Q: The target is a DUF302 domain-containing protein from Bacillaceae: MYHYTKSTTKSEQEVIESLEKAIKENEFGLLWKFEIHKKLEEKGLPYNQNITVFEVCNPKAASNVLEIDPMVSYFLPCKIVVIADDNEVKVGFVKPSVLIGLTENDKMDELVATIEAKLVNTIDQAIK

The starting minibinder is: NNEEELSPEELEENFRFMMAMQSAILAGKLPATPEFMQLMEDIARKMPEAREAFELFLRIMRKLQ

A model of the two together, with the target as the first chain:
Amino acid sequence: MYHYTKSTTKSEQEVIESLEKAIKENEFGLLWKFEIHKKLEEKGLPYNQNITVFEVCNPKAASNVLEIDPMVSYFLPCKIVVIADDNEVKVGFVKPSVLIGLTENDKMDELVATIEAKLVNTIDQAIK
Amino acid sequence: NNEEELSPEELEENFRFMMAMQSAILAGKLPATPEFMQLMEDIARKMPEAREAFELFLRIMRKLQ
């Protein structure tokens, strides 16, 4: 499975608030928050589900990855995606290990696994 | 003159928005409709860094399919 996704019956607002707290507790900085559905509406492309993307960065991990392969800058900062409909909220991310593996670079497996474990913990904390 | 000139701040926001759309599409949370793909391509034309990132995204999409 190339992504990690969990579902919750918590409201979208509860998940977003818990996620922002969990991001900080897992040593990420929150760089940017995009409400995709609102931006699409502004561009004349309305979308009927709420999608919020959080750009998060662990500066030490990002620095180490970029020293090994600068091309991974296009996968950083890591993105956590929240999608909400009438019945549930889903929170997930595309696994950095899979993205980097697709570029045929194997040099970062352990470092990337560490980042990925923190992302998993961040999601698990946010939906508790 | 360009028909539409974006400030450096607007260019940066558009680039980060494109990257966010790509992540949502790859995570299976946003569909890769022709309209969304065109929007990302339009952003990519405005900046060399965005063009490079969009081409990488297309390569990833092919490998995940």
């Amino acid at each position: 499975m190339y992504h990690y996704t969990k579902s919750t019956t918590k409201s979208e607002q509860e998940v977003i608030e818990s996620l922002e707290k969990a991001i900080k507790e897992n040593e990420f900085g929150l760089l940017w928050k995009f409400e995709i559905h609102k931006k699409l509406e502004e561009k004349g492309l309305p979308y009927n589900q709420n999608i919020t993307v959080f750009e998060v960065c662990n500066p030490k991990a990002a620095s180490n990855v970029l020293e090994i392969d600068p091309m991974v800058s296009y996968f950083l900062p890591c993105k956590i995606v929240v999608i909400a409909d009438d019945n549930e909220v889903k929170v997930g991310f595309v696994k950095p290990s899979v993205l980097i593996g697709l570029t045929e670079n194997d040099k970062m497996d352990e470092l990337v696994a560490t980042i990925e474990a923190k992302l998993v913990n961040t999601i698990d904390q946010a939906i508790k | 003159n360009n028909e539409e000139e974006l400030s450096p701040e607007e260019l940066e926001e558009n680039f980060r928005f494109m990257m966010a759309m790509q992540s949502a599409i790859l995570a299976g949370k946003l569909p890769a409709t022709p309209e969304f793909m065109q929007l990302m391509e339009d952003i990519a034309r405005k900046m060399p860094e965005a063009r490079e990132a969009f081409e990488l995204f297309l390569r990833i999409m092919r490998k995940l399919q």

A: All structures and binding changes here come from computational prediction, not from measurement.

Q: The first step is p.Lys29Phe/p.Phe36Tyr. In the binder's loop, Lys29 hydrogen-bonds to target Thr5 and touches Val81 and Ile83; in helix 2, Phe36 rests against target Leu40, Leu45 and Tyr47. Does the variant gain or lose affinity?

A: It gains predicted affinity and becomes the incumbent, the design that further substitutions build on. Phe29 covers target Thr5, Val81, Ile83 and Lys90, and its backbone hydrogen-bonds to Tyr47. Tyr36 stays against target Leu40 and Leu45 while hydrogen-bonding to the backbone of Leu45 and Pro46. The added hydroxyl may anchor helix 2, but neither substitution can be credited alone.

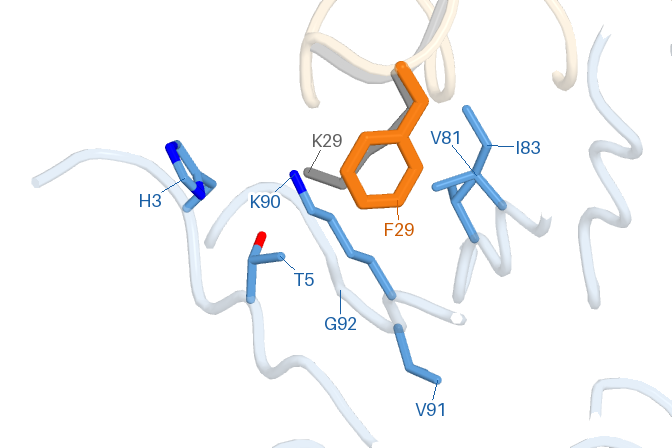
Binder p.Lys29Phe is shown with the old side chain gray, the new one orange, and target residues including Thr5, Val81, Ile83 and Lys90 blue. Throughout, dashed lines are the polar contacts of just the one model drawn; the text goes by what most predictions agree on, which may be fewer bonds.

Q: With p.Tyr36Glu replacing that ring beside target Leu40 and Leu45, would binding get stronger?

A: No, it is predicted to weaken sharply, so Tyr36 stays. Glutamate only grazes the two leucines, and the hydrogen bonds disappear. A charged side chain is probably a poor cover for this greasy patch.

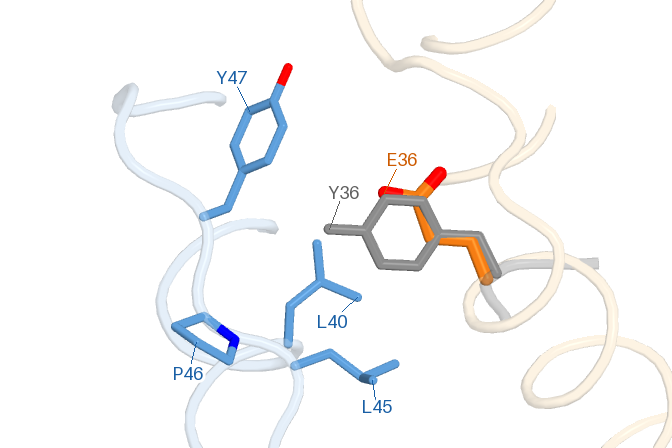
Binder p.Tyr36Glu appears beside target Leu40, Leu45, Pro46 and Tyr47.

Q: Should p.Phe29Met go into affinity maturation? It removes the ring lying across target Thr5, Val81, Ile83 and Lys90.

A: It is optional; modelled binding seems unaffected, and the incumbent keeps Phe29. Methionine trades target Thr5 for Val91 and preserves the backbone bond to Tyr47, so a flexible nonpolar chain apparently serves as well as a ring.

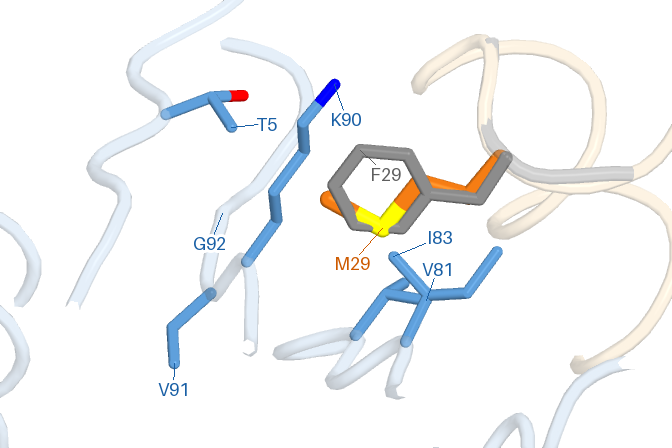
Binder p.Phe29Met is drawn with target Thr5, Val81, Ile83, Lys90 and Val91.

Q: In binder helix 3, Leu56 contacts target Tyr74 and Phe75, while Ile60 meets target Phe75, Leu99 and Leu102. What is the effect of p.Leu56Met/p.Ile60Val?

A: Neutral, by prediction, and neither is carried forward. Met56 keeps both aromatic partners, while the shorter Val60 loses target Leu99. This patch seems to tolerate modest reshaping that keeps it hydrophobic.

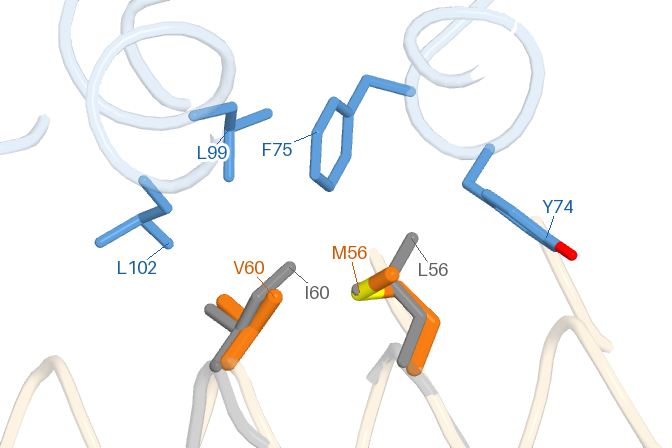
Binder p.Leu56Met/p.Ile60Val faces target Tyr74, Phe75, Leu99 and Leu102.

Q: Phe17, in binder helix 1, sits against target Phe34, Ile36 and Lys39. What is the call on p.Phe17Tyr: keep, cut or indifferent?

A: Cut; computed binding worsens greatly. Tyrosine hydrogen-bonds to the backbone of target Leu40 but loses Phe34. Accommodating a polar hydroxyl in this largely nonpolar site may cost more than the new bond returns.

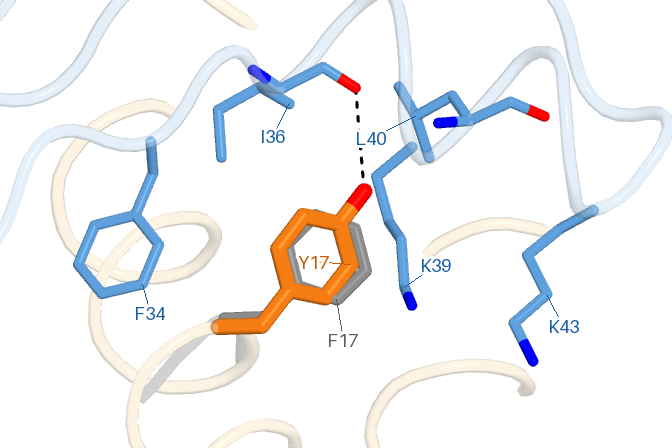
Binder p.Phe17Tyr is shown among target Phe34, Ile36, Lys39, Leu40 and Lys43.

Q: A helical turn away, binder Glu13 touches target Trp32 and Phe34 and forms a salt bridge with Lys39. If p.Glu13Asn/p.Phe17Met replaces both it and that ring, is the complex more or less stable?

A: Much less stable in the prediction, so the pair is dropped. Asn13 has no consistent partner, and Met17 touches target Phe34, Lys39 and Lys43. Losing the salt bridge, the ring or both could be responsible.

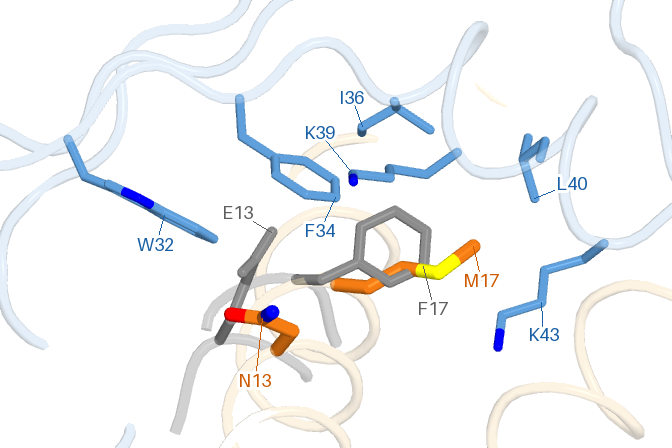
Binder p.Glu13Asn/p.Phe17Met appears with target Trp32, Phe34, Ile36, Lys39 and Lys43.

Q: Does affinity rise or fall with p.Phe29Ala, which strips away the ring over target Thr5, Val81, Ile83 and Lys90?

A: Neither; predicted affinity is about unchanged, and Phe29 remains. Alanine touches target Ile51 and Ile83 and retains the backbone bond to Tyr47. Bulk seems dispensable here, which suggests, without proving, that Tyr36 matters more in the first step.

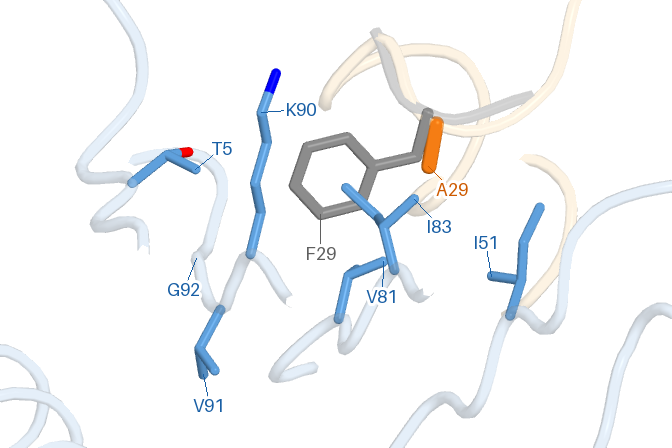
Binder p.Phe29Ala is drawn near target Thr5, Ile51, Val81, Ile83 and Lys90.

Q: Ala20, in binder helix 1, nestles against target Phe34 and Val53. Would p.Ala20Gly strengthen binding?

A: No, binding is expected to stay about the same, and Ala20 is retained. Glycine only brushes target Ile36 and Val53, so the methyl group appears to contribute little.

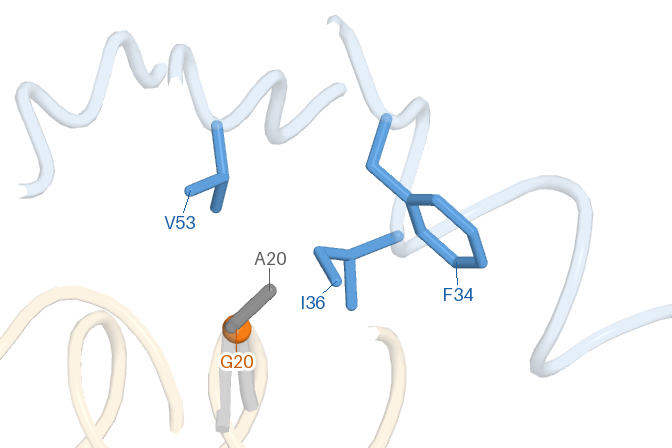
Binder p.Ala20Gly sits opposite target Phe34, Ile36 and Val53.

Q: Is p.Glu13Pro worth taking forward? It replaces the glutamate that meets target Trp32, Phe34 and Lys39.

A: No; it seems to undermine modelled binding. Proline makes only glancing contact with target Phe34 and cannot form the salt bridge. The missing charge is a likely cause, and proline may also disturb the helix.

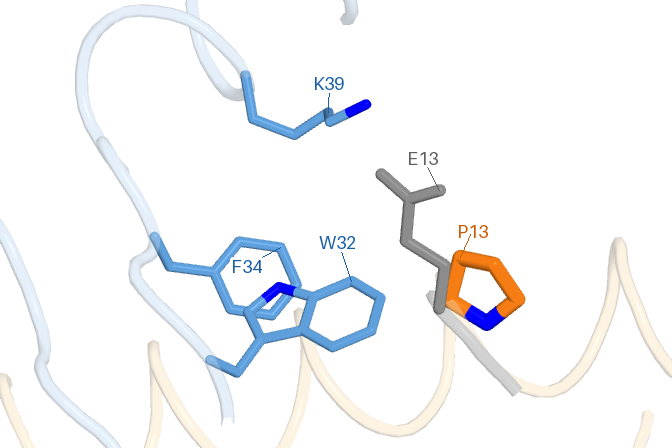
Binder p.Glu13Pro is shown beside target Trp32, Phe34 and Lys39.

Q: Binder Phe17 contacts target Phe34, Ile36 and Lys39, and the binder's loop residue Leu30 contacts target Tyr47 and Ile51. What is the effect of p.Phe17Tyr/p.Leu30Phe?

A: Strongly negative, as computed, so the incumbent stands. The variant cannot be placed reliably on the target, leaving no contacts to interpret. Tyr17 is already unfavorable alone, so this says little about Phe30.

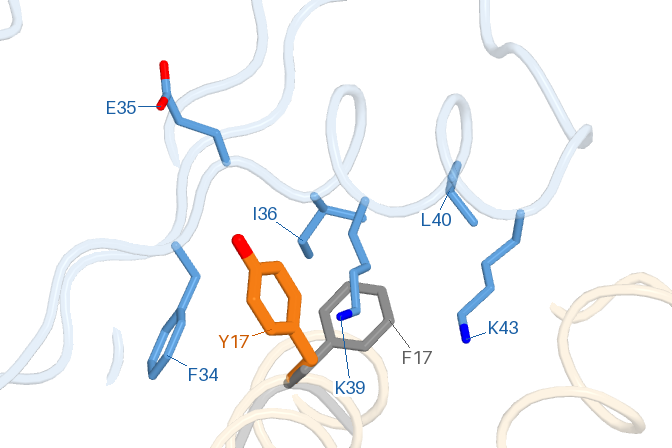
Binder p.Phe17Tyr appears with target Phe34, Glu35, Ile36, Lys39, Leu40 and Lys43.

Q: Arg16, in binder helix 1, lies against target Trp32 and Phe34 and makes a salt bridge with Glu55. Keep, cut or indifferent for p.Arg16Lys?

A: Keep; predicted binding improves, making this the incumbent. Lysine retains both aromatic contacts but gives up the salt bridge. Binder Met19 now reaches target Trp32, and binder Phe17 trades target Ile36 for Lys43. The slimmer side chain may let the helix settle differently, though the contacts don't clearly explain the gain.

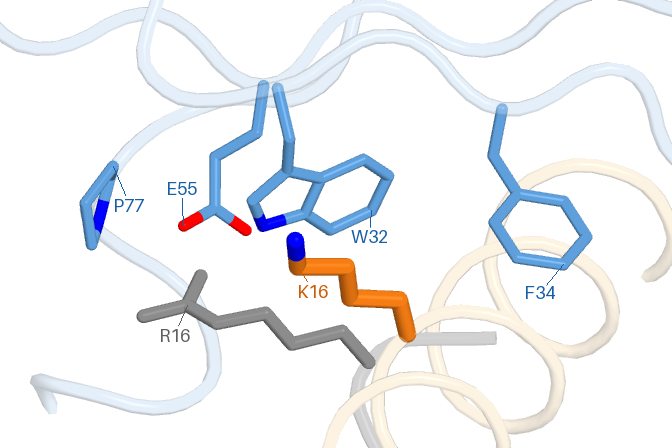
Binder p.Arg16Lys is drawn with target Trp32, Phe34, Glu55 and Pro77.

Q: Binder Leu30 touches target Tyr47 and Ile51, while Glu49 in helix 3 just skims target Tyr74. Would p.Leu30Met/p.Glu49Ile make the complex more or less stable?

A: About equally stable in the model, and neither is adopted. Met30 exchanges target Tyr47 for Ile36, and Ile49 finds no lasting contact. Plausibly one nonpolar contact replaces another, while position 49 is too peripheral to matter.

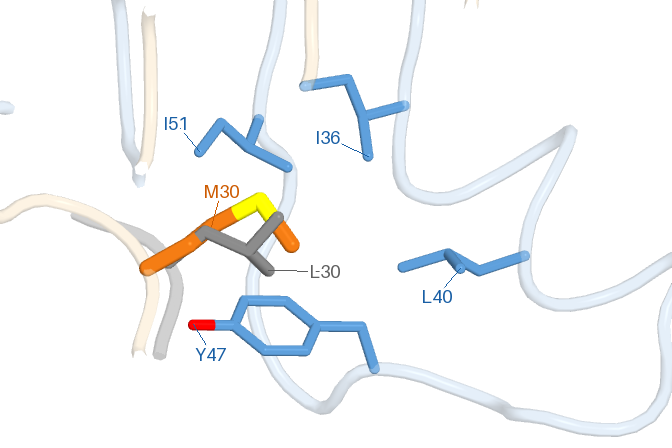
Binder p.Leu30Met is shown among target Ile36, Leu40, Tyr47 and Ile51.

Q: Lys63, near the end of binder helix 3, leans on target Leu102. Does p.Lys63Arg gain or lose affinity?

A: Neither; computed affinity holds level, so Lys63 stays. Arginine keeps the contact and adds a hydrogen bond to that leucine's backbone. Such a bond may earn little if water can satisfy the same groups.

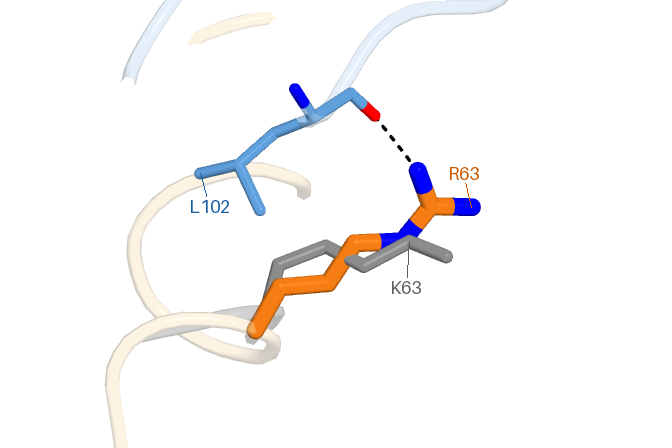
Binder p.Lys63Arg appears next to target Leu102.

Q: With Lys16 in the binder, Phe17 touches target Phe34, Lys39, Leu40 and Lys43. Would p.Phe17Tyr strengthen binding in this setting?

A: No, predicted binding again weakens severely, and Phe17 stays. This time tyrosine keeps target Phe34 and Lys39 but loses Leu40 and Lys43. The lost contacts differ between backgrounds, so the common problem is probably fitting in the hydroxyl.

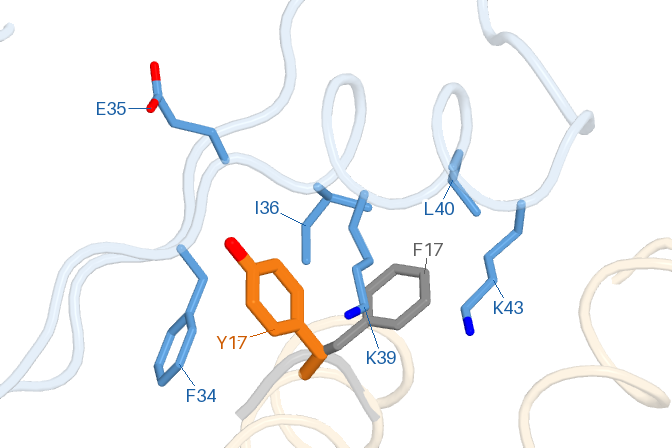
Binder p.Phe17Tyr is drawn against target Phe34, Ile36, Lys39, Leu40 and Lys43.

Q: Binder Glu13 now contacts target Phe34 and pairs with Lys39. Does p.Glu13Lys belong in a maturation round?

A: No; it is predicted to impair binding. The new lysine touches target Trp32 but puts a positive charge near Lys39. Repulsion may contribute, and together with the proline result, this points to the value of the salt bridge.

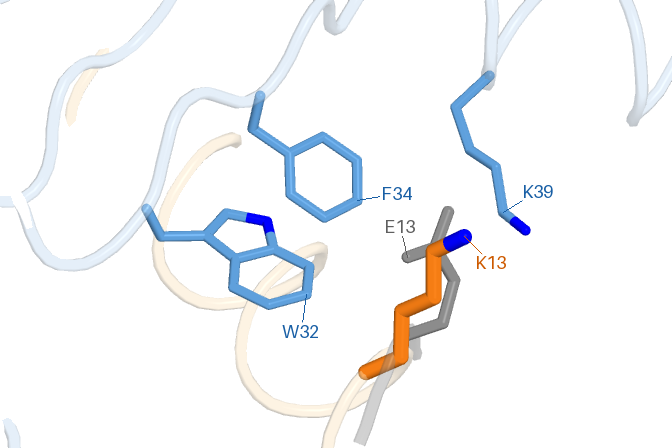
Binder p.Glu13Lys faces target Trp32, Phe34 and Lys39.

Q: Leu64, at the tip of binder helix 3, rests on target Tyr2. What does p.Leu64Lys do to binding?

A: The predicted effect is very negative, so Leu64 remains. Lysine still touches target Tyr2, and that contact alone doesn't explain the drop. A charge may be unwelcome near target Val98 and Leu102; farther off, binder Met19 also loses target Trp32 and Lys79.

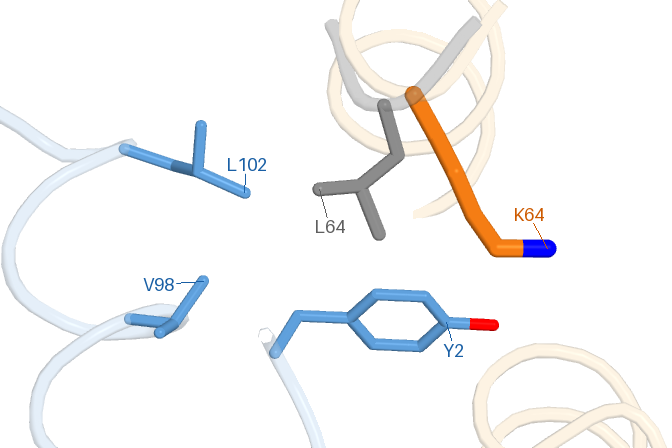
Binder p.Leu64Lys is shown with target Tyr2, Val98 and Leu102.

Q: Binder Phe17 meets target Phe34, Lys39, Leu40 and Lys43, and binder Lys63 meets target Leu102. What is the call on p.Phe17Arg/p.Lys63Trp?

A: Cut; modelled binding is far worse, and no trustworthy bound arrangement emerges. Arginine would plausibly suit neither the target's nonpolar residues nor its lysines around position 17, but its effect cannot be separated from that of Trp63.

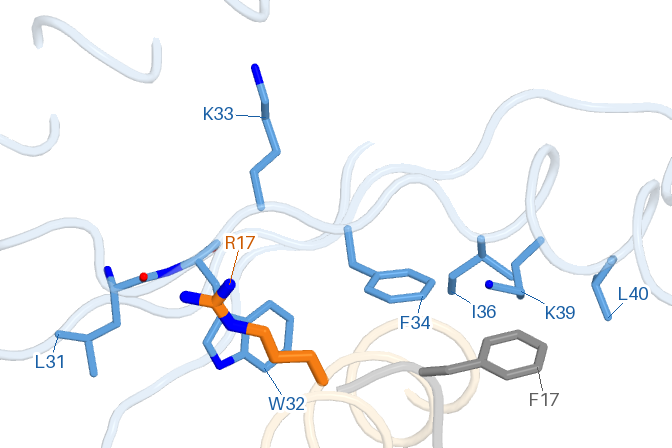
Binder p.Phe17Arg is overlaid on the earlier design's pose, near target Trp32, Phe34, Ile36, Lys39 and Leu40.

Q: Ala27, at the end of binder helix 1, scarcely reaches target Val94. Would the complex be more or less stable with p.Ala27Leu?

A: More stable, by prediction, and this becomes the incumbent. Leucine contacts His3, Val81, Gly92, Phe93 and Val94 on the target's strands. Binder Ala24 also gains target Ile51, and binder Leu26 gains target Val94. The larger hydrophobic side chain probably fills space that alanine leaves empty.

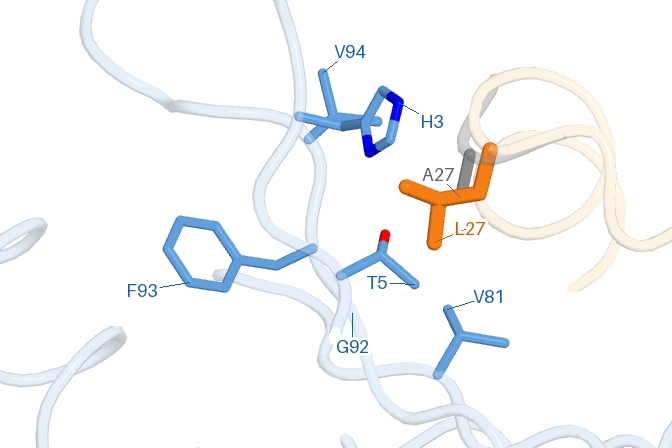
Binder p.Ala27Leu appears with target His3, Thr5, Val81, Gly92, Phe93 and Val94.

Q: Which design comes out best overall?

A: The one carrying p.Arg16Lys/p.Ala27Leu/p.Lys29Phe/p.Phe36Tyr. It is predicted to bind far better than the starting design, with a confidently modelled interface.

Its sequence is: NNEEELSPEELEENFKFMMAMQSAILLGFLPATPEYMQLMEDIARKMPEAREAFELFLRIMRKLQ

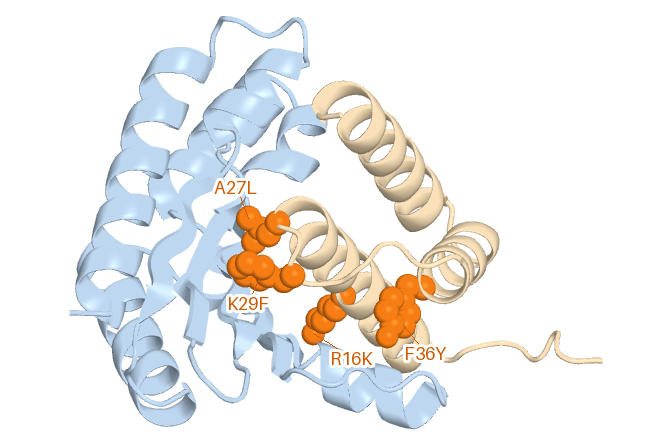
The whole final complex shows the target in pale blue and the binder in pale orange, with side chains that differ from the start as orange spheres.

Q: What does this target want from a binder?

A: The predictions favor broad hydrophobic contact supported by a few well-placed polar groups. On binder helix 1, that means an acidic residue at 13 facing target Lys39, lysine rather than arginine at 16 over target Trp32 and Phe34, phenylalanine at 17 between target Phe34 and Leu40, and leucine at 27 against the target's strands. They also favor tyrosine at binder position 36, reaching target Leu40 and the Leu45 backbone, and leucine at binder position 64 beside target Tyr2.

Binder positions 20, 29 and 63 tolerate the single substitutions tried, as do 56 with 60 and 30 with 49 in pairs. The predictions argue against tyrosine at 17, proline or lysine at 13, glutamate at 36 and lysine at 64, and against assuming that an extra hydrogen bond is a gain in itself.